# Mutating an antibody Fv against a bacterial cyclophilin-like domain

The surface this antibody covers combines strands bearing aromatic and charged side chains, a short proline-rich helical turn and the surrounding loops. It belongs to a bacterial cyclophilin TM1367-like domain-containing protein.

Target sequence: MAPRLRLRIGEVEAVVELNETETARALYESAPFESVAETWGDEVYFSTPVSKGLEEGHAKEVVELGEVGYWPPGRAMCLFFGPTPVSGPGEIRPASAVTIVGRLVTDPEELRKVKDGDPIKVEREEG

Starting Fv: VH: QVQLVQSGAEVKKPGASVKVSCKAFGYTLNKQYMHWVRQAPGQGLEWVGWINLRLAITNYAQKFQGRVTMTRDTSISTAYMELSRLRSDDTAVYYCARDWGLGLGREIWGQGTMVTVSS VL: DIQMTQSPSSVSASVGDRVTIACRASESVYSLLNWYQQRPGKAPQLLIYAATRLRSGVPSRFSGSGSGTDFTLTINSLQPEDFATYYCQQLNEPPLTFGGGTKLEIK

Computed backbone of the complex, before any changes:
């Protein structure tokens, strides 16, 4: 079973299914940890204990709905549920390239309930 | 409204230590990274390291490893950088800078602290 | 460590000129590159993030281009306030190294 993280973001719960990237593995191993949500258009992001550059073969400048990225400048996980302030028509675009580390299992629309500053708890979820 | 105010200029002898403070006004030091950057007179910018303000996790450039310690005290909204075993080539302006978010232009620099190391 | 090389180290130019400044990384930093302006006696200020995106409030005469290892800052129609030193910085992985700087001086 692919490893999963459970995110408790204010009153919202989300589950991320991680892929096989080294970045995803580092994120899984860094849990549990706490952070603080920030919003940016239809994106929630938060800093993590992981410090890695972009992972070759997995870096994307434009992402798909429900994809989860790792953004090196902020050492952050990024949860995409729609367009960002820099997105063009029909696209979801981070501020800069992210490593794709997984996907939301939870309906991405649930993240619209998250408010800037909401506390986050990140935990491993064994499958 | 948000600003970072650093401690005043210091003159030190070789072999001493210096501790520079960086106090935040208008926000809480609890969720982002603080960077420290220095600039020797007439020279370029040099990244010293960072501290994750919530997790207290640090990363230092190798040339400072073993001589620099970055800490924070969230109860008084202050970050610190301490540099030990000072040498004359540590003479520089030391800046604290808040990590910026997703390109929102939120990066903020302190005013700089001149540290002069002379015998 | 990722080395950042800027060229030229200095440029003499006149108001109204177009200037380009180059920055090269020793290995790919993708688009994770910032440009800063530093006026004498002041802290640096962010101009451009993600290689090409202007910080809010930065005049449109500034532009950035490039990805991977080769990056360019362009200033069209120089203004008196643009005479400063410019630095690139990679943000892909620590140490978050700066280029050596380019001093832009009035001719």
């Amino acid at each position: 079973m692919a490893p999963r993280l459970r995110l408790r973001i204010g009153e919202v719960e989300a589950v991320v299914e991680l892929n096989e990237t080294e970045t995803a593995r580092a994120l899984y191993e860094s849990a549990p940890f706490e952070s603080v949500a920030e919003t940016w258009g239809d994106e929630v992001y938060f800093s993590t204990p992981v410090s890695k550059g972009l992972e070759e073969g997995h870096a994307k400048e434009v992402v798909e709905l429900g994809e989860v990225g790792y953004w090196p400048p902020g050492r952050a996980m990024c949860l995409f549920f729609g367009p960002t302030p820099v997105s063009g028509p029909g696209e979801i675009r981070p501020a800069s390239a992210v490593t794709i580390v997984g996907r939301l299992v939870t309906d991405p629309e649930e993240l619209r309930k998250v408010k800037d500053g909401d506390p986050i708890k990140v935990e491993r979820e064994e499958g | 409204q948000v600003q970072l105010v650093q401690s005043g200029a210091e003159v030190k002898k070789p072999g001493a230590s210096v501790k520079v403070s960086c106090k935040a006004f208008g926000y809480t030091l609890n969720k982002q990274y603080m960077h420290w950057v220095r600039q020797a007179p007439g020279q370029g910018l040099e990244w010293v390291g960072w501290i994750n303000l919530r997790l207290a996790i640090t990363n230092y450039a190798q040339k400072f490893q073993g001589r620099v310690t970055m800490t924070r005290d969230t109860s008084i909204s202050t970050a610190y950088m301490e540099l030990s075993r000072l040498r004359s080539d540590d003479t520089a302006v030391y800046y604290c800078a808040r990590d910026w978010g997703l390109g929102l232009g939120r990066e903020i620099w302190g005013q700089g602290t001149m540290v002069t190391v002379s015998s | 460590d990722i080395q950042m090389t800027q060229s030229p180290s200095s440029v003499s130019a006149s108001v109204g000129d177009r200037v380009t400044i180059a920055c090269r990384a020793s290995e790919s930093v993708y688009s994770l590159l910032n440009w800063y302006q530093q006026r004498p006696g002041k802290a640096p200020q962010l101009l451009i993030y993600a290689a090409t995106r202007l910080r809010s409030g930065v005049p449109s005469r500034f532009s950035g281009s490039g990805s991977g290892t080769d990056f360019t800052l362009t200033i069209n129609s120089l203004q008196p306030e643009d005479f400063a030193t410019y630095y690139c910085q990679q943000l892909n992985e620590p140490p978050l190294t700066f280029g050596g700087g380019t001093k832009l001086e009035i001719k």

All structures and binding changes here are computational predictions, not experimental observations. Numbering runs sequentially along each chain, with antibody residues marked heavy or light. Each trial is compared with the parent sequence, meaning the best design up to that point.

## Trial 1: Phenylalanine in place of light Leu32

The binder bearing phenylalanine in place of light Leu32 is predicted to stick far worse than the parent sequence. Leucine rests against target Leu54, Pro72 and Pro73. The ring keeps these partners and adds target Ser96 and Ala97, but its neighbours suffer: light Tyr30 leaves target Ala59, light Ser31 loses its hydrogen bond to target Glu61, and light Asn92 leaves target Gly53. The extra bulk probably displaces them, and leucine stays.

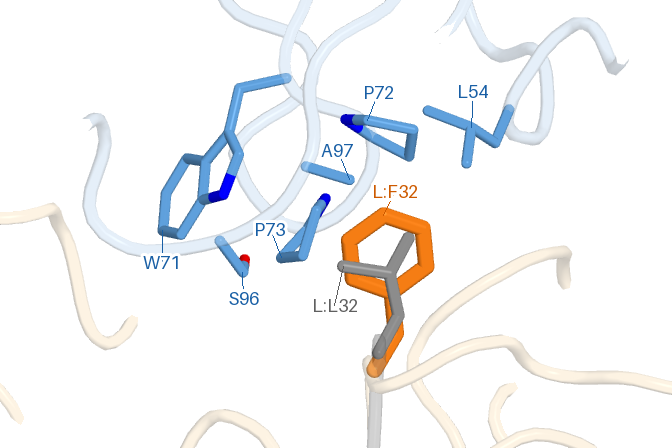
Phenylalanine in place of light Leu32 near target Leu54, Pro72 and Pro73, with the old side chain gray, the new one orange and target residues blue. Throughout, dashed lines are the polar contacts of just the one model drawn; the text goes by what most predictions agree on, which may be fewer bonds.

## Trial 2: Glutamate in place of light Tyr30

With glutamate in place of light Tyr30, the modelled complex forms about as readily as before. Tyrosine touches target Leu54 and Ala59, whereas glutamate keeps only Leu54, and light Leu32 slips off target Pro73. Gains elsewhere may compensate: heavy Trp50 hydrogen-bonds to the target Pro73 backbone, and heavy Arg54 pairs with target Glu38. The mutation is not carried forward.

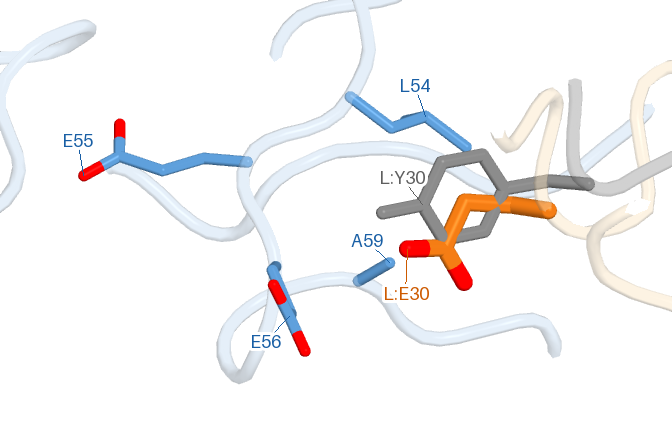
Glutamate in place of light Tyr30, with target Leu54, Glu55, Glu56 and Ala59.

## Trial 3: Alanine, valine and tryptophan in place of heavy Gly101, heavy Leu102 and light Leu91

In this triple variant, predicted recognition of the target is far poorer. In the parent sequence, heavy Leu102 of CDR-H3 nestles among target Trp40, Tyr45, Trp71 and Ala95, heavy Gly101 grazes that patch, and light Leu91 meets target Pro73. The variant has no reliably modelled binding mode. A shorter valine might underfill the aromatic patch, or tryptophan might crowd the proline, but the causes cannot be separated. All three are dropped.

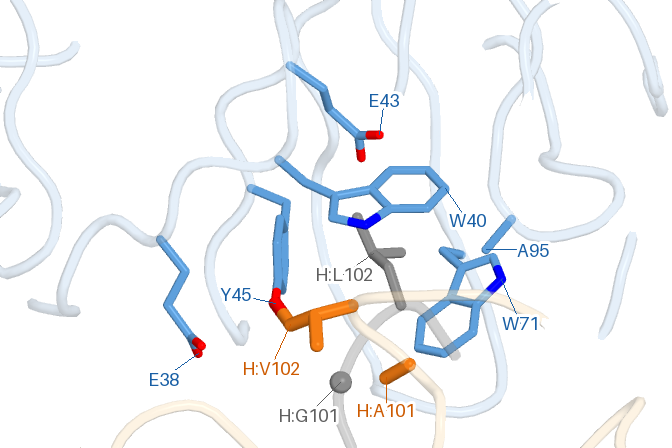
Valine in place of heavy Leu102 and alanine in place of heavy Gly101, with target Trp40, Tyr45, Trp71 and Ala95.

## Trial 4: Histidine, glycine and tyrosine in place of heavy Asn52, light Leu32 and light Glu93

The computed verdict on this combination is an impaired binder. Two previously marginal positions gain partners: heavy His52 hydrogen-bonds to target Glu38, and light Tyr93 lies against target Gly53 and Leu54. However, glycine gives up leucine's packing with target Leu54, Pro72 and Pro73, the antibody shifts, and light Asn92 loses its hydrogen bond to the target Leu54 backbone. Lost hydrophobic filling plausibly outweighs the gains, though this trial does not isolate it. The parent sequence stands.

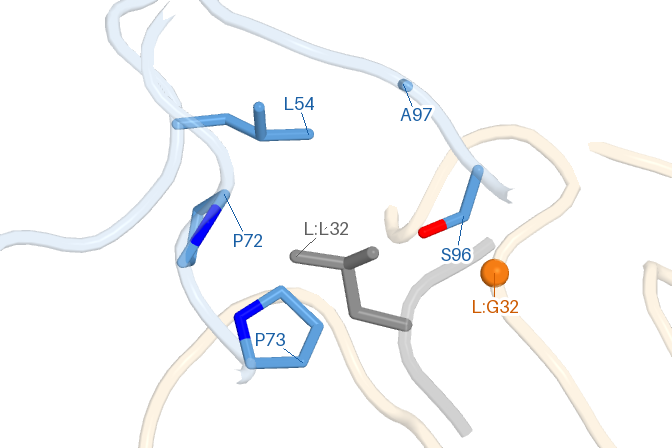
Glycine in place of light Leu32, with target Leu54, Pro72, Pro73 and Ser96.

## Trial 5: Tyrosine, isoleucine and leucine in place of heavy Asp99, heavy Leu104 and light Tyr30

With these three mutations, predicted binding weakens sharply. Beforehand, heavy Asp99 forms a salt bridge with target Arg75, heavy Leu104 contacts target Trp40, and light Tyr30 covers target Leu54 and Ala59. The variant cannot be placed on the target with confidence, so its contacts are unknown. Trading a small charged partner for a bulky neutral ring is one possible cause. None of the mutations is kept.

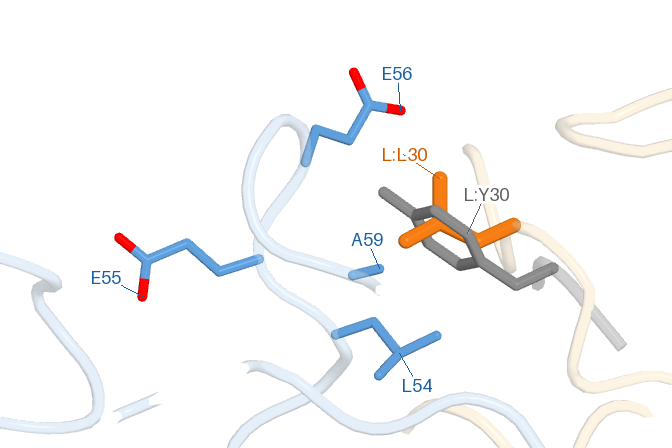
Leucine in place of light Tyr30, with target Leu54, Glu55, Glu56 and Ala59.

## Trial 6: Methionine in place of heavy Tyr33

The binder bearing methionine in place of heavy Tyr33 is expected to stick better than the parent sequence. Both side chains lean on target Arg75, but methionine gives up tyrosine's hydrogen bond to the target Thr48 backbone. Heavy Leu55 now reaches that threonine, which suggests that a slimmer, flexible side chain lets its neighbours settle. Methionine joins the parent sequence.

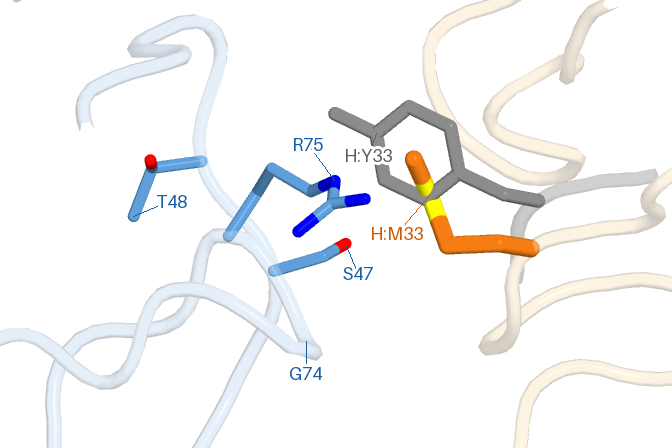
Methionine in place of heavy Tyr33, with target Ser47, Thr48, Gly74 and Arg75.

## Trial 7: Isoleucine in place of heavy Arg106

With isoleucine in place of heavy Arg106, the complex is predicted to form far less readily. In the current parent sequence, this CDR-H3 arginine makes a salt bridge with target Glu38. Short, uncharged isoleucine finds no lasting partner, and the bridge from heavy Arg54 to target Glu34 also disappears. Lost charge pairing is the likely cost, and arginine stays.

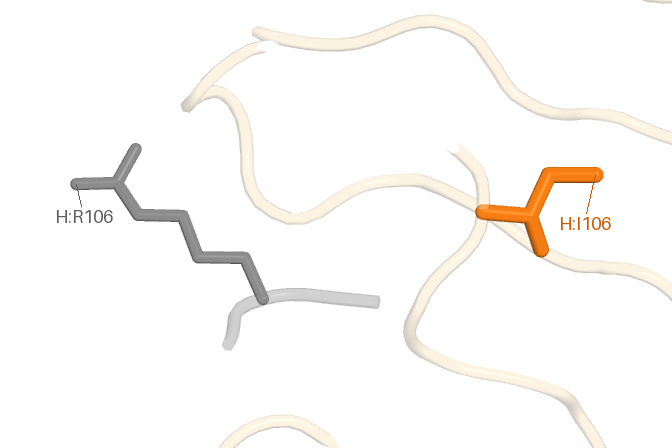
Isoleucine in place of heavy Arg106, with the old binder laid onto the new pose and no target residue close enough to draw.

## Trial 8: Tyrosine in place of light Leu32

In the variant with tyrosine in place of light Leu32, modelled recognition is poorer. Tyrosine retains leucine's partners, touches target Ser96 and hydrogen-bonds to the target Ala97 backbone. Other light-chain contacts appear too, yet light Tyr30, Ser31 and Asn92 lose the same interactions as with phenylalanine. That repetition suggests an aromatic ring fits this space badly. Leucine is retained.

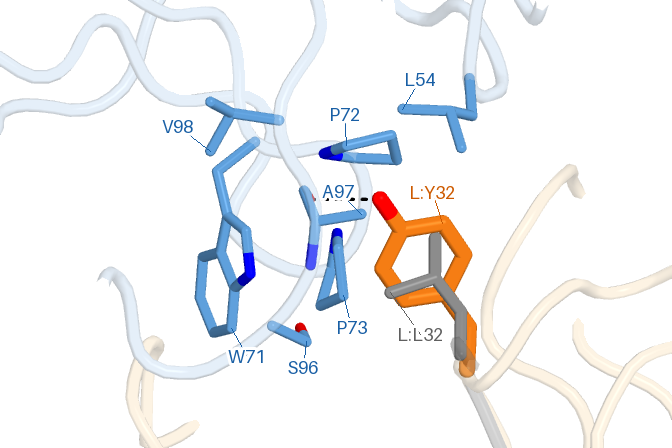
Tyrosine in place of light Leu32, with target Leu54, Pro72, Pro73, Ser96 and Ala97.

## Trial 9: Asparagine in place of light Ser31

With asparagine in place of light Ser31, predicted binding improves. Serine hydrogen-bonds to target Glu61. Asparagine instead lies against target Glu61 and Ser96 and bonds to the target Ala97 backbone, probably because its amide reaches farther. Elsewhere, light Leu32 gains target Ser96, heavy Trp50 meets target Pro73, and heavy Asn59 hydrogen-bonds to target Arg75. The mutation is carried forward.

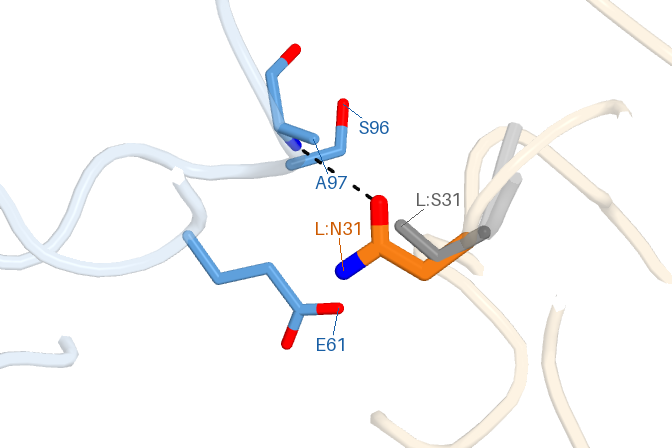
Asparagine in place of light Ser31, with target Glu61, Ser96 and Ala97.

## Trial 10: Phenylalanine in place of light Leu91

The binder bearing phenylalanine in place of light Leu91 is predicted to hold the target far more weakly. Either side chain contacts target Pro73. Heavy Trp50 loses that proline, while heavy Arg106 gains a hydrogen bond to target Tyr45 and light Tyr49 reaches target Ala95. Crowding is possible, but the contacts do not explain so large a drop. Leucine stays.

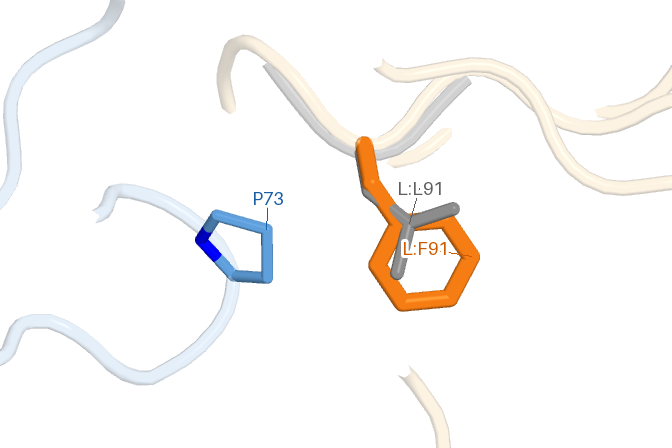
Phenylalanine in place of light Leu91, with target Pro73.

## Trial 11: Valine, threonine and glycine in place of heavy Thr58, light Asn31 and light Asn92

Upon these mutations, the modelled complex forms far less readily. Heavy Thr58 only brushes target Arg75, but light Asn31 and Asn92 hydrogen-bond to the target backbone at Ala97 and Leu54, respectively. Replacing both asparagines may loosen the light chain's hold, although no dependable structure emerges to check this. The set is discarded.

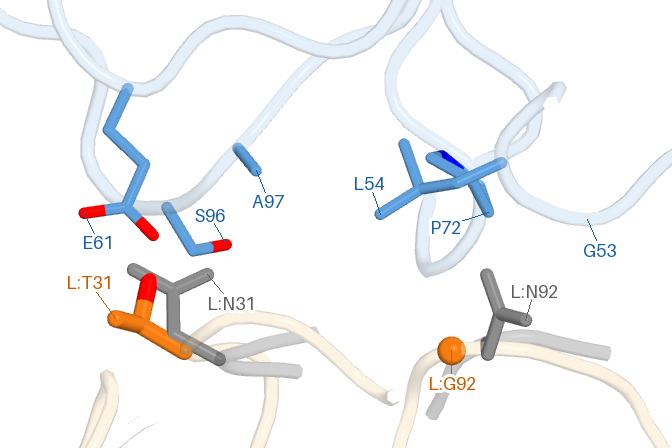
Glycine in place of light Asn92 and threonine in place of light Asn31, with target Gly53, Leu54, Glu61 and Ala97.

## Trial 12: Asparagine in place of heavy Leu55

In the variant with asparagine in place of heavy Leu55, predicted recognition is poorer. Leucine sits against target Thr48 and Pro49, while the similarly sized but polar asparagine makes no persistent contact. Heavy Trp50 also leaves target Pro73, and heavy Asn59 loses its hydrogen bond to target Arg75. This CDR-H2 position seems to prefer a nonpolar side chain, and leucine remains.

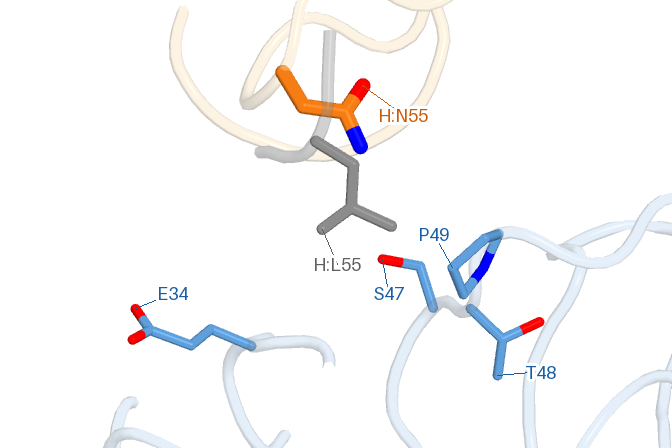
Asparagine in place of heavy Leu55, with target Glu34, Ser47, Thr48 and Pro49.

## Trial 13: Glycine, aspartate and phenylalanine in place of heavy Gln32, heavy Gly103 and light Pro94

The computed verdict on this combination is an improved binder. Heavy position 32 has no stable contact before or after, and heavy Asp103 merely grazes target Trp40. Light Phe94 rests on target Pro73 and Arg75, whereas proline only skimmed target Ser51. Heavy Trp50 trades packing on target Pro73 for a hydrogen bond to its backbone, and heavy Arg54 pairs with target Asp116. The new ring is a plausible contributor, but no trial tests it alone. All three are carried forward.

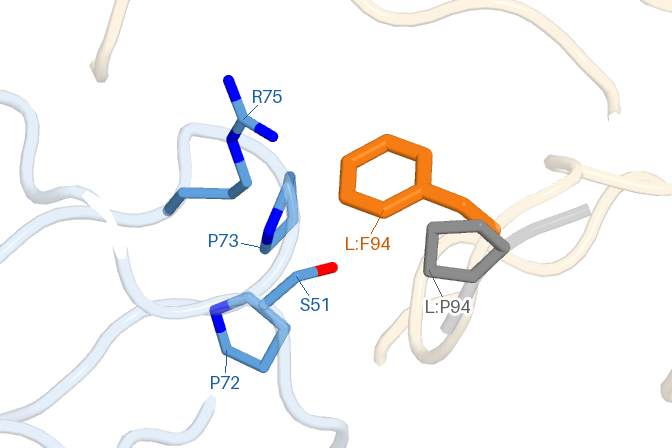
Phenylalanine in place of light Pro94, with target Ser51, Pro72, Pro73 and Arg75.

## Trial 14: Serine, aspartate and tyrosine in place of heavy Arg54, heavy Asn59 and light Asn31

With this set, predicted binding weakens. Heavy Asp59 adds a salt bridge to target Arg75, but heavy Ser54 loses arginine's bridge to target Asp116 and most of its contact with target Val36. Light Tyr31 keeps target Glu61 while giving up target Ser96 and the Ala97 backbone bond. Together the losses appear to outweigh the new charge pair, and the parent sequence stands.

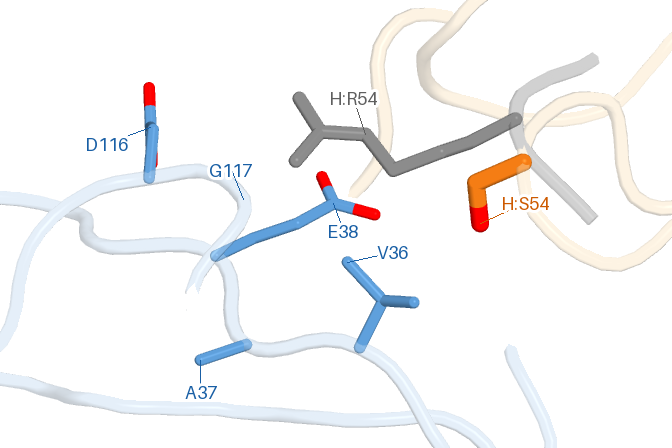
Serine in place of heavy Arg54, with target Val36, Glu38 and Asp116.

## The highest-ranked design

The trial 13 variant ranks best, with far better predicted binding than the start. It carries heavy Gly32, Met33 and Asp103, plus light Asn31 and Phe94.

Final Fv: VH: QVQLVQSGAEVKKPGASVKVSCKAFGYTLNKGMMHWVRQAPGQGLEWVGWINLRLAITNYAQKFQGRVTMTRDTSISTAYMELSRLRSDDTAVYYCARDWGLDLGREIWGQGTMVTVSS VL: DIQMTQSPSSVSASVGDRVTIACRASESVYNLLNWYQQRPGKAPQLLIYAATRLRSGVPSRFSGSGSGTDFTLTINSLQPEDFATYYCQQLNEFPLTFGGGTKLEIK

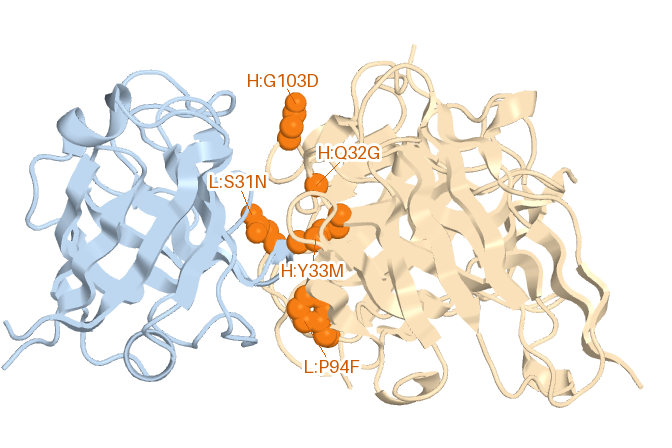
The whole final complex, with the target pale blue, the binder pale orange and side chains that differ from the start as orange spheres.

## What this target wants from a binder

The predictions favor closely fitted nonpolar side chains around the target's Pro72 to Arg75 stretch: leucine at light 32 and 91, methionine at heavy 33 and possibly phenylalanine at light 94. Heavy 55 also does better with leucine than asparagine. Heavy Leu102 and Leu104 cover the target's aromatic patch, though neither is tested alone.

Around this core, the favored design uses light Asn31 and Asn92 to hydrogen-bond to the target backbone, and heavy Lys31 and Arg54 to pair with target Asp116. Arginine is strongly preferred over isoleucine at heavy 106, while light 30 tolerates glutamate.

The models argue against aromatic rings at light 32 or 91, against removing basic residues near the target's acidic ones, and against judging a mutation by its own new contacts without checking what its neighbours lose.